# Side-chain swaps in a minibinder against 5-hydroxyisourate hydrolase

The target is a bacterial 5-hydroxyisourate hydrolase, an enzyme of uric acid breakdown.

Target sequence: MTGFLTTHVLDTANGAPAQGMRIELYRLDPERRLIKETVTNHDGRTDAQILPAAEFETGEYELVFHVGAWLDAQGHEAAKPRFLDQIPLRFGMSEQDHYHVPLLISPYGYSTYRGS

Its site includes a strand running from G109 to G115, nonpolar side chains such as L10 and L104, a loop from T12 to N14, and the charged residues D43 and R45.

The starting binder has 93 residues: GFYFTINFAKPNEDDIVQMPELLMHLYQEGEISVDDFDELYEEFAPPEFKKYKDAFKKLFEKFSKENEGKEFTDYMKDLHKEARKIVEKIKNQ

Predicted starting complex, target first:
Amino acid sequence: MTGFLTTHVLDTANGAPAQGMRIELYRLDPERRLIKETVTNHDGRTDAQILPAAEFETGEYELVFHVGAWLDAQGHEAAKPRFLDQIPLRFGMSEQDHYHVPLLISPYGYSTYRGS
Amino acid sequence: GFYFTINFAKPNEDDIVQMPELLMHLYQEGEISVDDFDELYEEFAPPEFKKYKDAFKKLFEKFSKENEGKEFTDYMKDLHKEARKIVEKIKNQ
Repeated sequence: MTGFLTTHVLDTANGAPAQGMRIELYRLDPERRLIKETVTNHDGRTDAQILPAAEFETGEYELVFHVGAWLDAQGHEAAKPRFLDQIPLRFGMSEQDHYHVPLLISPYGYSTYRGS
Repeated sequence: GFYFTINFAKPNEDDIVQMPELLMHLYQEGEISVDDFDELYEEFAPPEFKKYKDAFKKLFEKFSKENEGKEFTDYMKDLHKEARKIVEKIKNQ
């Protein structure tokens, strides 16, 4: 019936939510267009749903997590350009449903899944 | 459900604490049950770190029971600390 999009960002290297990470949401229809920009709160979530039910449309989307800038803010120096600066997740939302797309980051990789 | 892991560097032994954290997050989000632990650990963990599976399973079962009804982020730090103790104990054997 109603669809909406949420996320949750966790820093598994330190056992803590990833507070203060910039996240962008793009719509691909037909061109890649920025539709939302937000920052994770103290719990690693967003204060409002990234895409709330009133704005939800089925289609192709891309979340961009600004992990490199977040690591810089944490004091983690790295050579430039960083090996990974931004993590893009491109996905389709084909139904009016809750899409939960978290990001769990570590020094050696990252994990995501589609929840609800 | 749909799960996806990207490794861009080889984890060192201390990094394996992230496995119980990932699996607990999946559990708290309702995506897996306690019975799924062994299969998912074998799928996601580097094979050289199989020695931690049984200890991490006991930790997972304890925390899932003791923290029923809590938000994962309320106990994630404690889970992390206990996982590190397990790694330090087994790593030095």

All structures and binding outcomes here come from computation, and none has been measured. Each variant is built on and compared with the current lead, the best design so far. Residues belong to the binder unless marked as the target's.

## T5V and E21K

In which direction are T5V and E21K predicted to shift affinity?

Result: Downward; affinity likely drops. T5 hydrogen-bonds to target S111, and E21, in helix 1, rests against target T12. Valine lacks the hydroxyl for that bond, and lysine reverses a charge. Either could matter, but the variant cannot be reliably placed on the target.

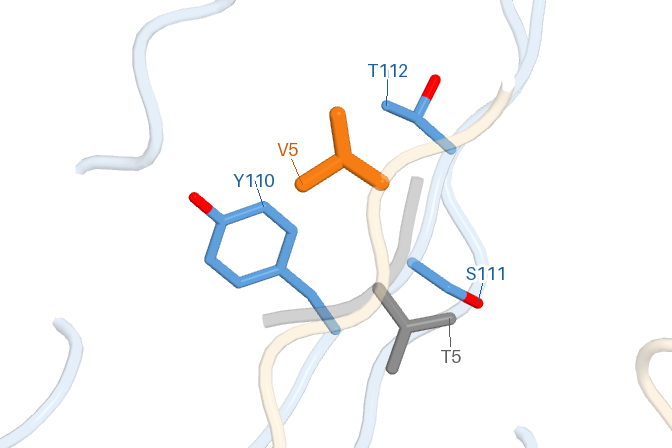
T5V is shown with target Y110, S111 and T112, with the old side chain gray, the new one orange and target residues blue. Each close-up shows one of several predicted models, with close polar atoms joined by dashes; a bond that most other predictions lack is treated as absent in the text.

## I6V

What is the expected affinity change for I6V?

Result: None to speak of. Both strand residues touch target Y110 and form a backbone hydrogen bond with it, so isoleucine's extra carbon seems dispensable. The starting design remains the current lead.

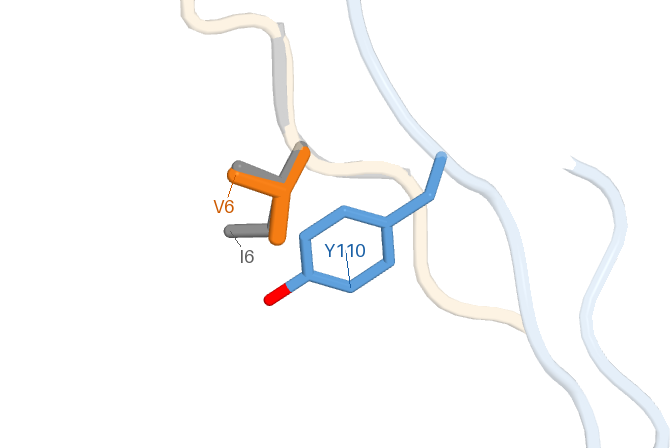
I6V is shown beside target Y110.

## K10M and T73W

Are K10M and T73W predicted to let the binder engage the target more strongly?

Result: No, less strongly. Loop residue K10 only grazes target Y108, while T73, in helix 4, contacts target P17 and hydrogen-bonds to target D43. No dependable binding arrangement emerges. Replacing a small hydrogen-bonding side chain with a bulky ring is a plausible cause, though K10M may contribute.

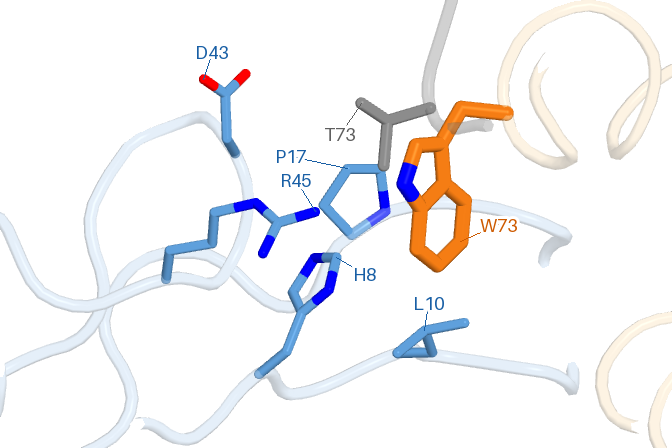
T73W is shown with target residues including P17, D43 and R45.

## H25T and L26Y

How do H25T and L26Y alter the modelled interaction?

Result: It is diminished. In helix 1, H25 hydrogen-bonds to target H8 and Y113 and nestles against target L10, P102 and L104. L26 also touches target Y113. The variant's placement is uncertain, but threonine may be too short to bridge these partners, or tyrosine may crowd them.

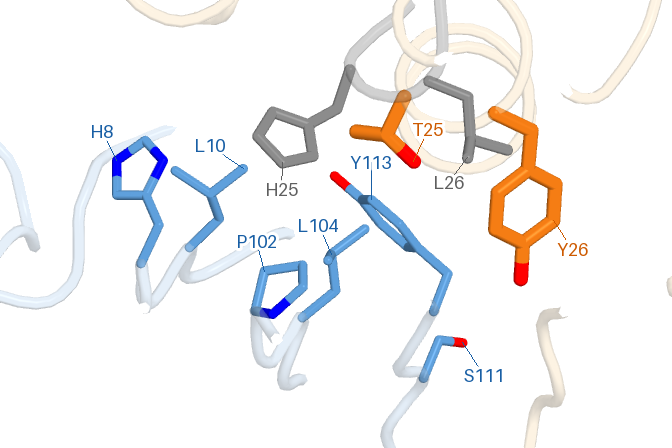
H25T and L26Y are shown with target residues including H8, L104 and Y113.

## D15S and H80N

Predict the direction in which D15S and H80N shift affinity.

Result: Upward; predicted affinity rises, and this variant becomes the current lead. In helix 4, H80 lies against target N14 and G15. N80 keeps the latter contact and hydrogen-bonds to the backbone of target T12 and A13, suggesting that a compact amide suits this loop. S15 gives up D15's contact with target Y108.

The strand pairing also shifts by one residue: Y3 and T5 replace F2 and F4 as backbone partners of target R114 and T112. Neither swap can take sole credit.

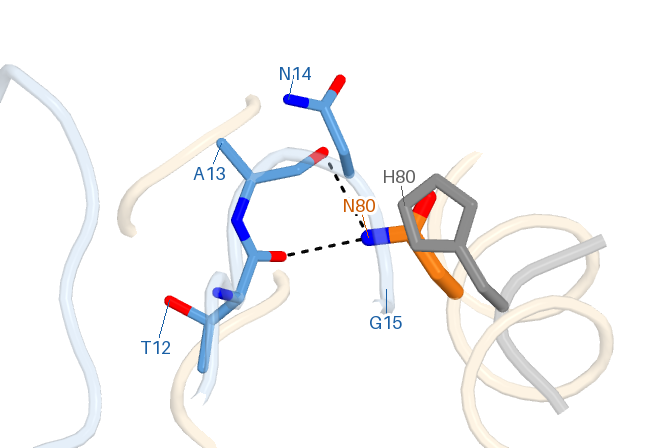
H80N is shown with target T12, A13, N14 and G15.

## M76W

What affinity change is expected from M76W?

Result: A large decrease. M76, in helix 4, fits against target L10, T12, G15 and A16. The variant has no trustworthy bound structure; a rigid double ring probably cannot fit where flexible methionine does.

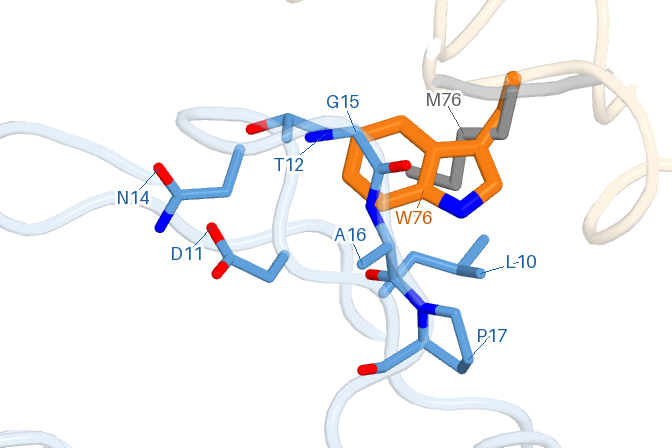
M76W is overlaid on the earlier design's pose, near target L10, T12, G15 and A16.

## K10V and M76N

Should K10V and M76N be expected to strengthen binding?

Result: No, predicted binding is far weaker, and the binder's position is unresolved. K10 has only a glancing contact with target Y108 to lose. The likelier cause is M76N, which offers a short polar amide to target L10 and A16, although the pair does not isolate it.

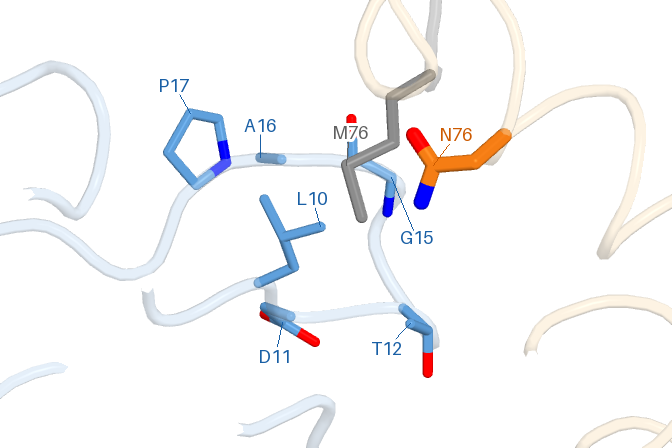
M76N is shown near target L10, T12, G15 and A16.

## A9G and F72W

State how A9G and F72W alter the predicted interaction.

Result: It is diminished. In the loop, G9 keeps the backbone bond to target Y108 but loses alanine's packing against target F83 and Y108. W72, in helix 4, touches target L10 as F72 does. Elsewhere, H25 loses its bond to target H8. The missing methyl group, the larger ring or both could be responsible.

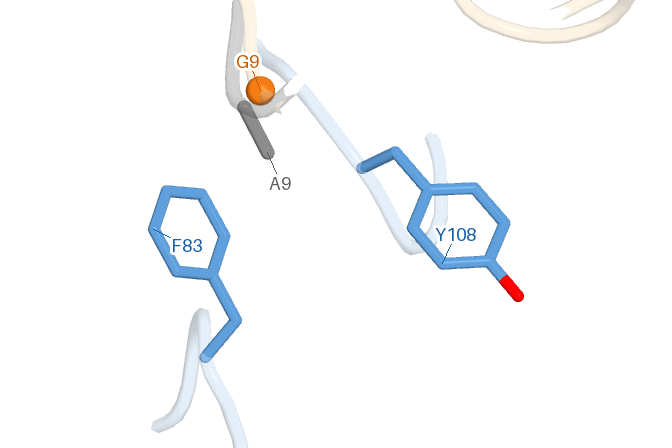
A9G is shown with target F83 and Y108.

## L26M

Which way is L26M predicted to move affinity?

Result: Upward; affinity likely rises, and L26M joins the current lead. Both side chains lie against target Y113, so the contacts alone do not explain the gain. Unbranched methionine may adapt better to the aromatic ring.

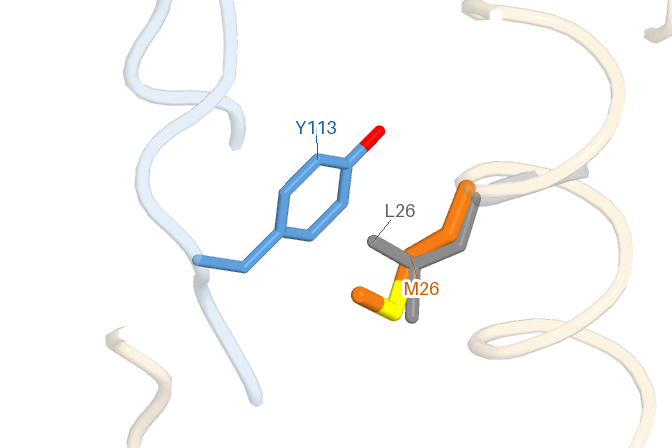
L26M is shown beside target Y113.

## E21D and N80Y

What is the expected affinity change for E21D with N80Y?

Result: A large decrease. Y80 rests against target A13 and Y108 but forfeits N80's backbone bonds to target T12 and A13. The shorter D21 gains a hydrogen bond to target T12, while Q18 loses its own. Ring packing may be a poor substitute for the amide's bonds, but either swap could be costly.

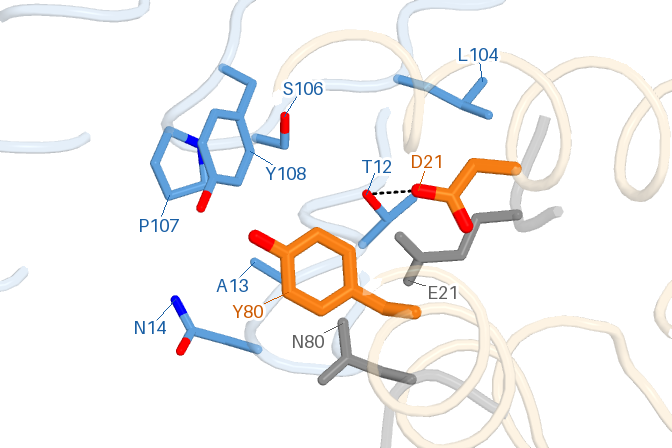
N80Y and E21D are shown with target residues including T12, A13 and Y108.

## E29I and E31L

Are E29I and E31L predicted to make the binder hold on more strongly?

Result: No, much less strongly. E29, in helix 1, forms a salt bridge with target R45, and loop residue E31 hydrogen-bonds to the backbone of target S116. Both replacements contact target Y113 but can make neither polar link. The added nonpolar contact apparently fails to compensate.

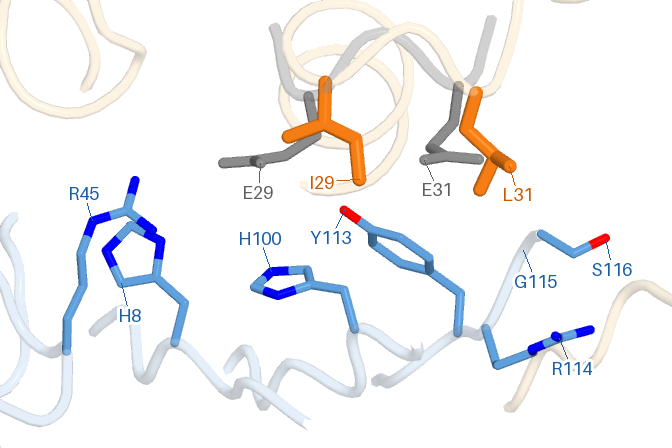
E31L and E29I are shown with target residues including R45, Y113 and S116.

## M76K

How does M76K alter the computed interaction?

Result: It is greatly diminished, and no reliable complex emerges. Lysine is long and flexible like methionine, but would bring a charge to where M76 meets target L10, G15 and A16. Taken with the tryptophan and asparagine variants, this suggests a need for a slender, nonpolar side chain.

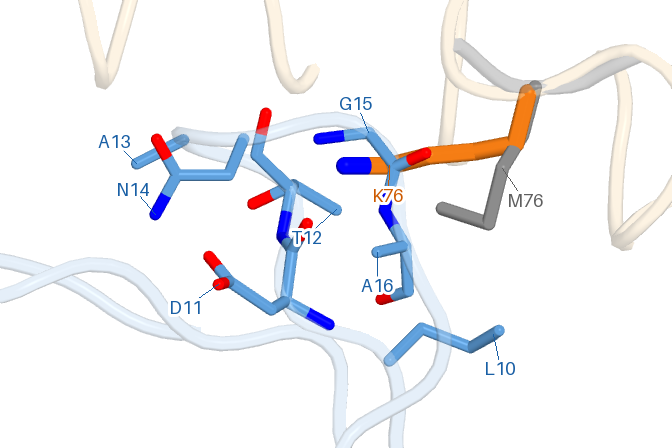
M76K is overlaid on the earlier design's pose, near target L10, G15 and A16.

## F8L

Predict how F8L shifts affinity.

Result: In neither direction; predicted affinity is about the same. In the current lead, strand residue F8 contacts only target G109, and L8 merely brushes target Y108 and G109. The ring seems to add little, and the swap is not carried forward.

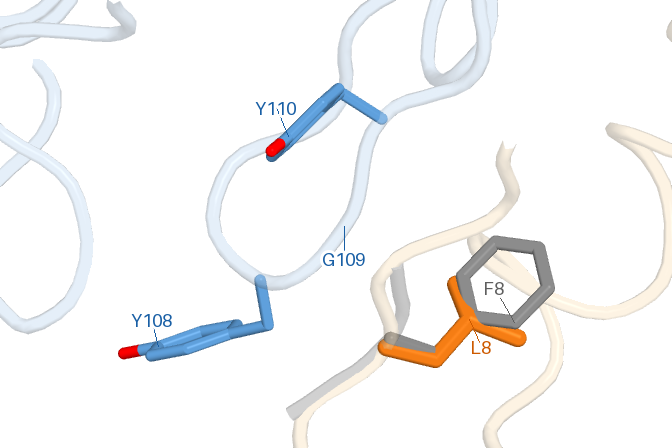
F8L is shown with target Y108, G109 and Y110.

## E21P

What affinity change is expected from E21P?

Result: A large decrease. P21 still touches target T12, but Q18 loses its hydrogen bond and packing there, and D14 moves from target A13 to target Y108. Proline lacks the backbone NH that a helix uses, so it may distort helix 1 and displace these neighbors.

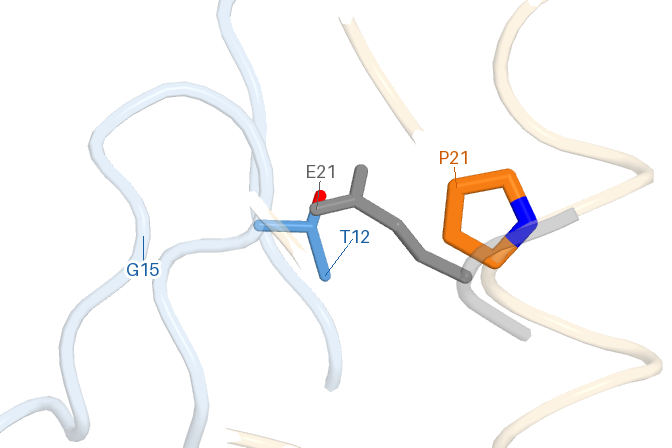
E21P is shown with target T12 and G15.

## F4I and I6T

Are F4I and I6T predicted to let the binder engage more strongly?

Result: Yes, more strongly, and both strand swaps enter the current lead. I4 keeps F4's contact with target Y113, and T6, like I6, only skims target Y110 and S111. N80 even loses its bond to target A13. Both new residues are beta-branched and suit strands, but the contacts leave the gain unexplained.

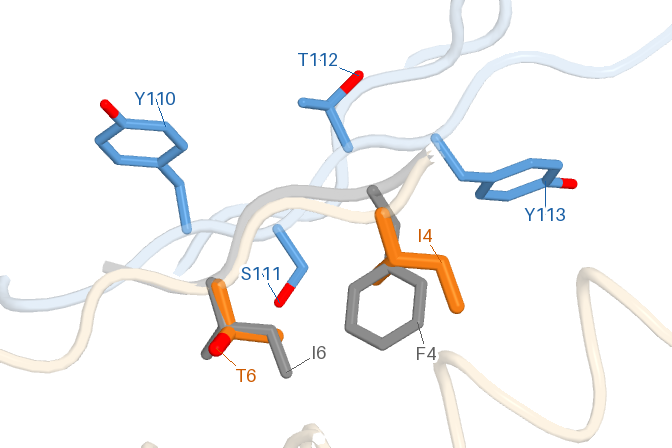
F4I and I6T are shown along target Y110 to Y113.

## E21Y and R84L

State how E21Y and R84L alter the modelled interaction.

Result: It is greatly diminished. In helix 4, leucine cannot replace R84's hydrogen bond to the backbone of target A13. Y21 still meets target T12, but Q18 loses its packing against target Y110 and its bond to the backbone of target S111. Either swap may account for the decline.

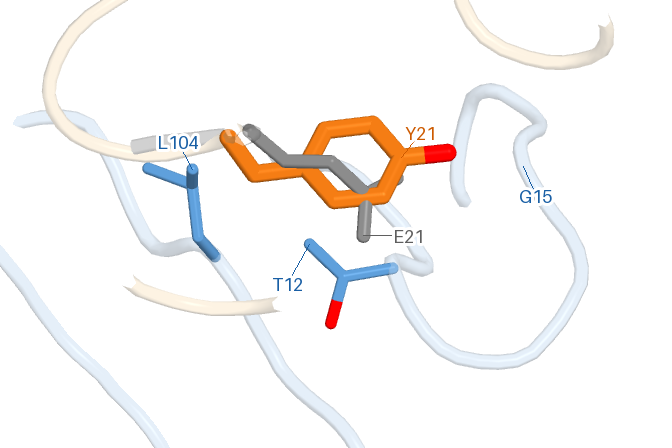
E21Y is shown with target T12, G15 and L104.

## F8L and H25M

In which direction are F8L and H25M predicted to shift affinity?

Result: Sharply downward. M25 keeps H25's packing partners but loses its hydrogen bonds to target H8 and Y113, and E29 trades its salt bridge with target R45 for hydrogen bonds. L8 rests against target G109. Since F8L alone is neutral in an earlier design, H25M is the likelier cause, suggesting that filling this space is not enough.

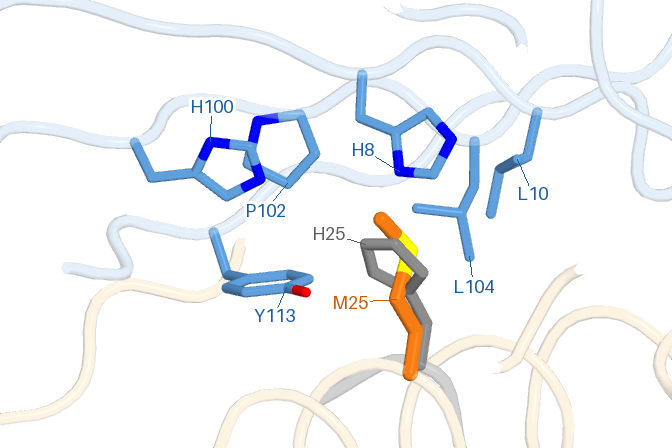
H25M is shown with target residues including H8, L10, P102 and Y113.

## What the predictions favor

The best design carries F4I, I6T, D15S, L26M and H80N, and its predicted binding is far better than the starting design's.

Final sequence: GFYITTNFAKPNEDSIVQMPELLMHMYQEGEISVDDFDELYEEFAPPEFKKYKDAFKKLFEKFSKENEGKEFTDYMKDLNKEARKIVEKIKNQ

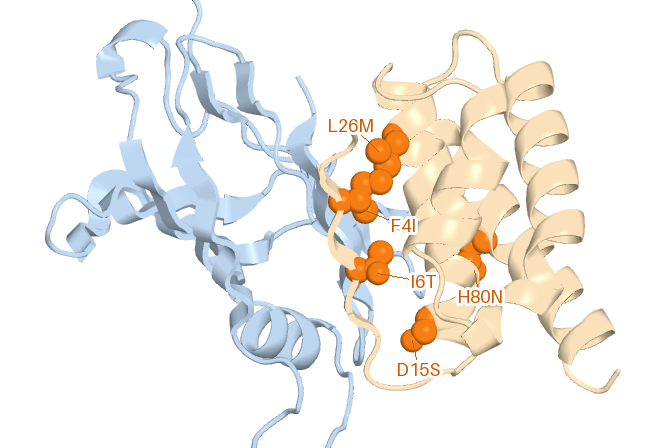
The final complex is shown with the target pale blue, the binder pale orange and side chains that differ from the start as orange spheres.

The predictions favor a binder strand and loop that pair backbone to backbone with target R114, T112, Y110 and Y108, through Y3, T5, N7 and A9. Positions 4, 6 and 8 tolerate some side-chain change.

In helix 1, they favor a hydrogen-bonding ring at 25, flexible nonpolar methionine at 26, and Q18's amide within reach of target T12 and S111. Glutamate is preferred at 21, and at 29 and 31, which face target R45 and S116. In helix 4, they favor slender, nonpolar M76, with hydrogen-bond donors N80 and R84 facing the backbone of the target's loop.

They disfavor bulk, charge or a short polar group at 76, and proline at 21. They also disfavor trading hydrogen bonds or salt bridges for nonpolar contact, although that evidence comes from paired swaps.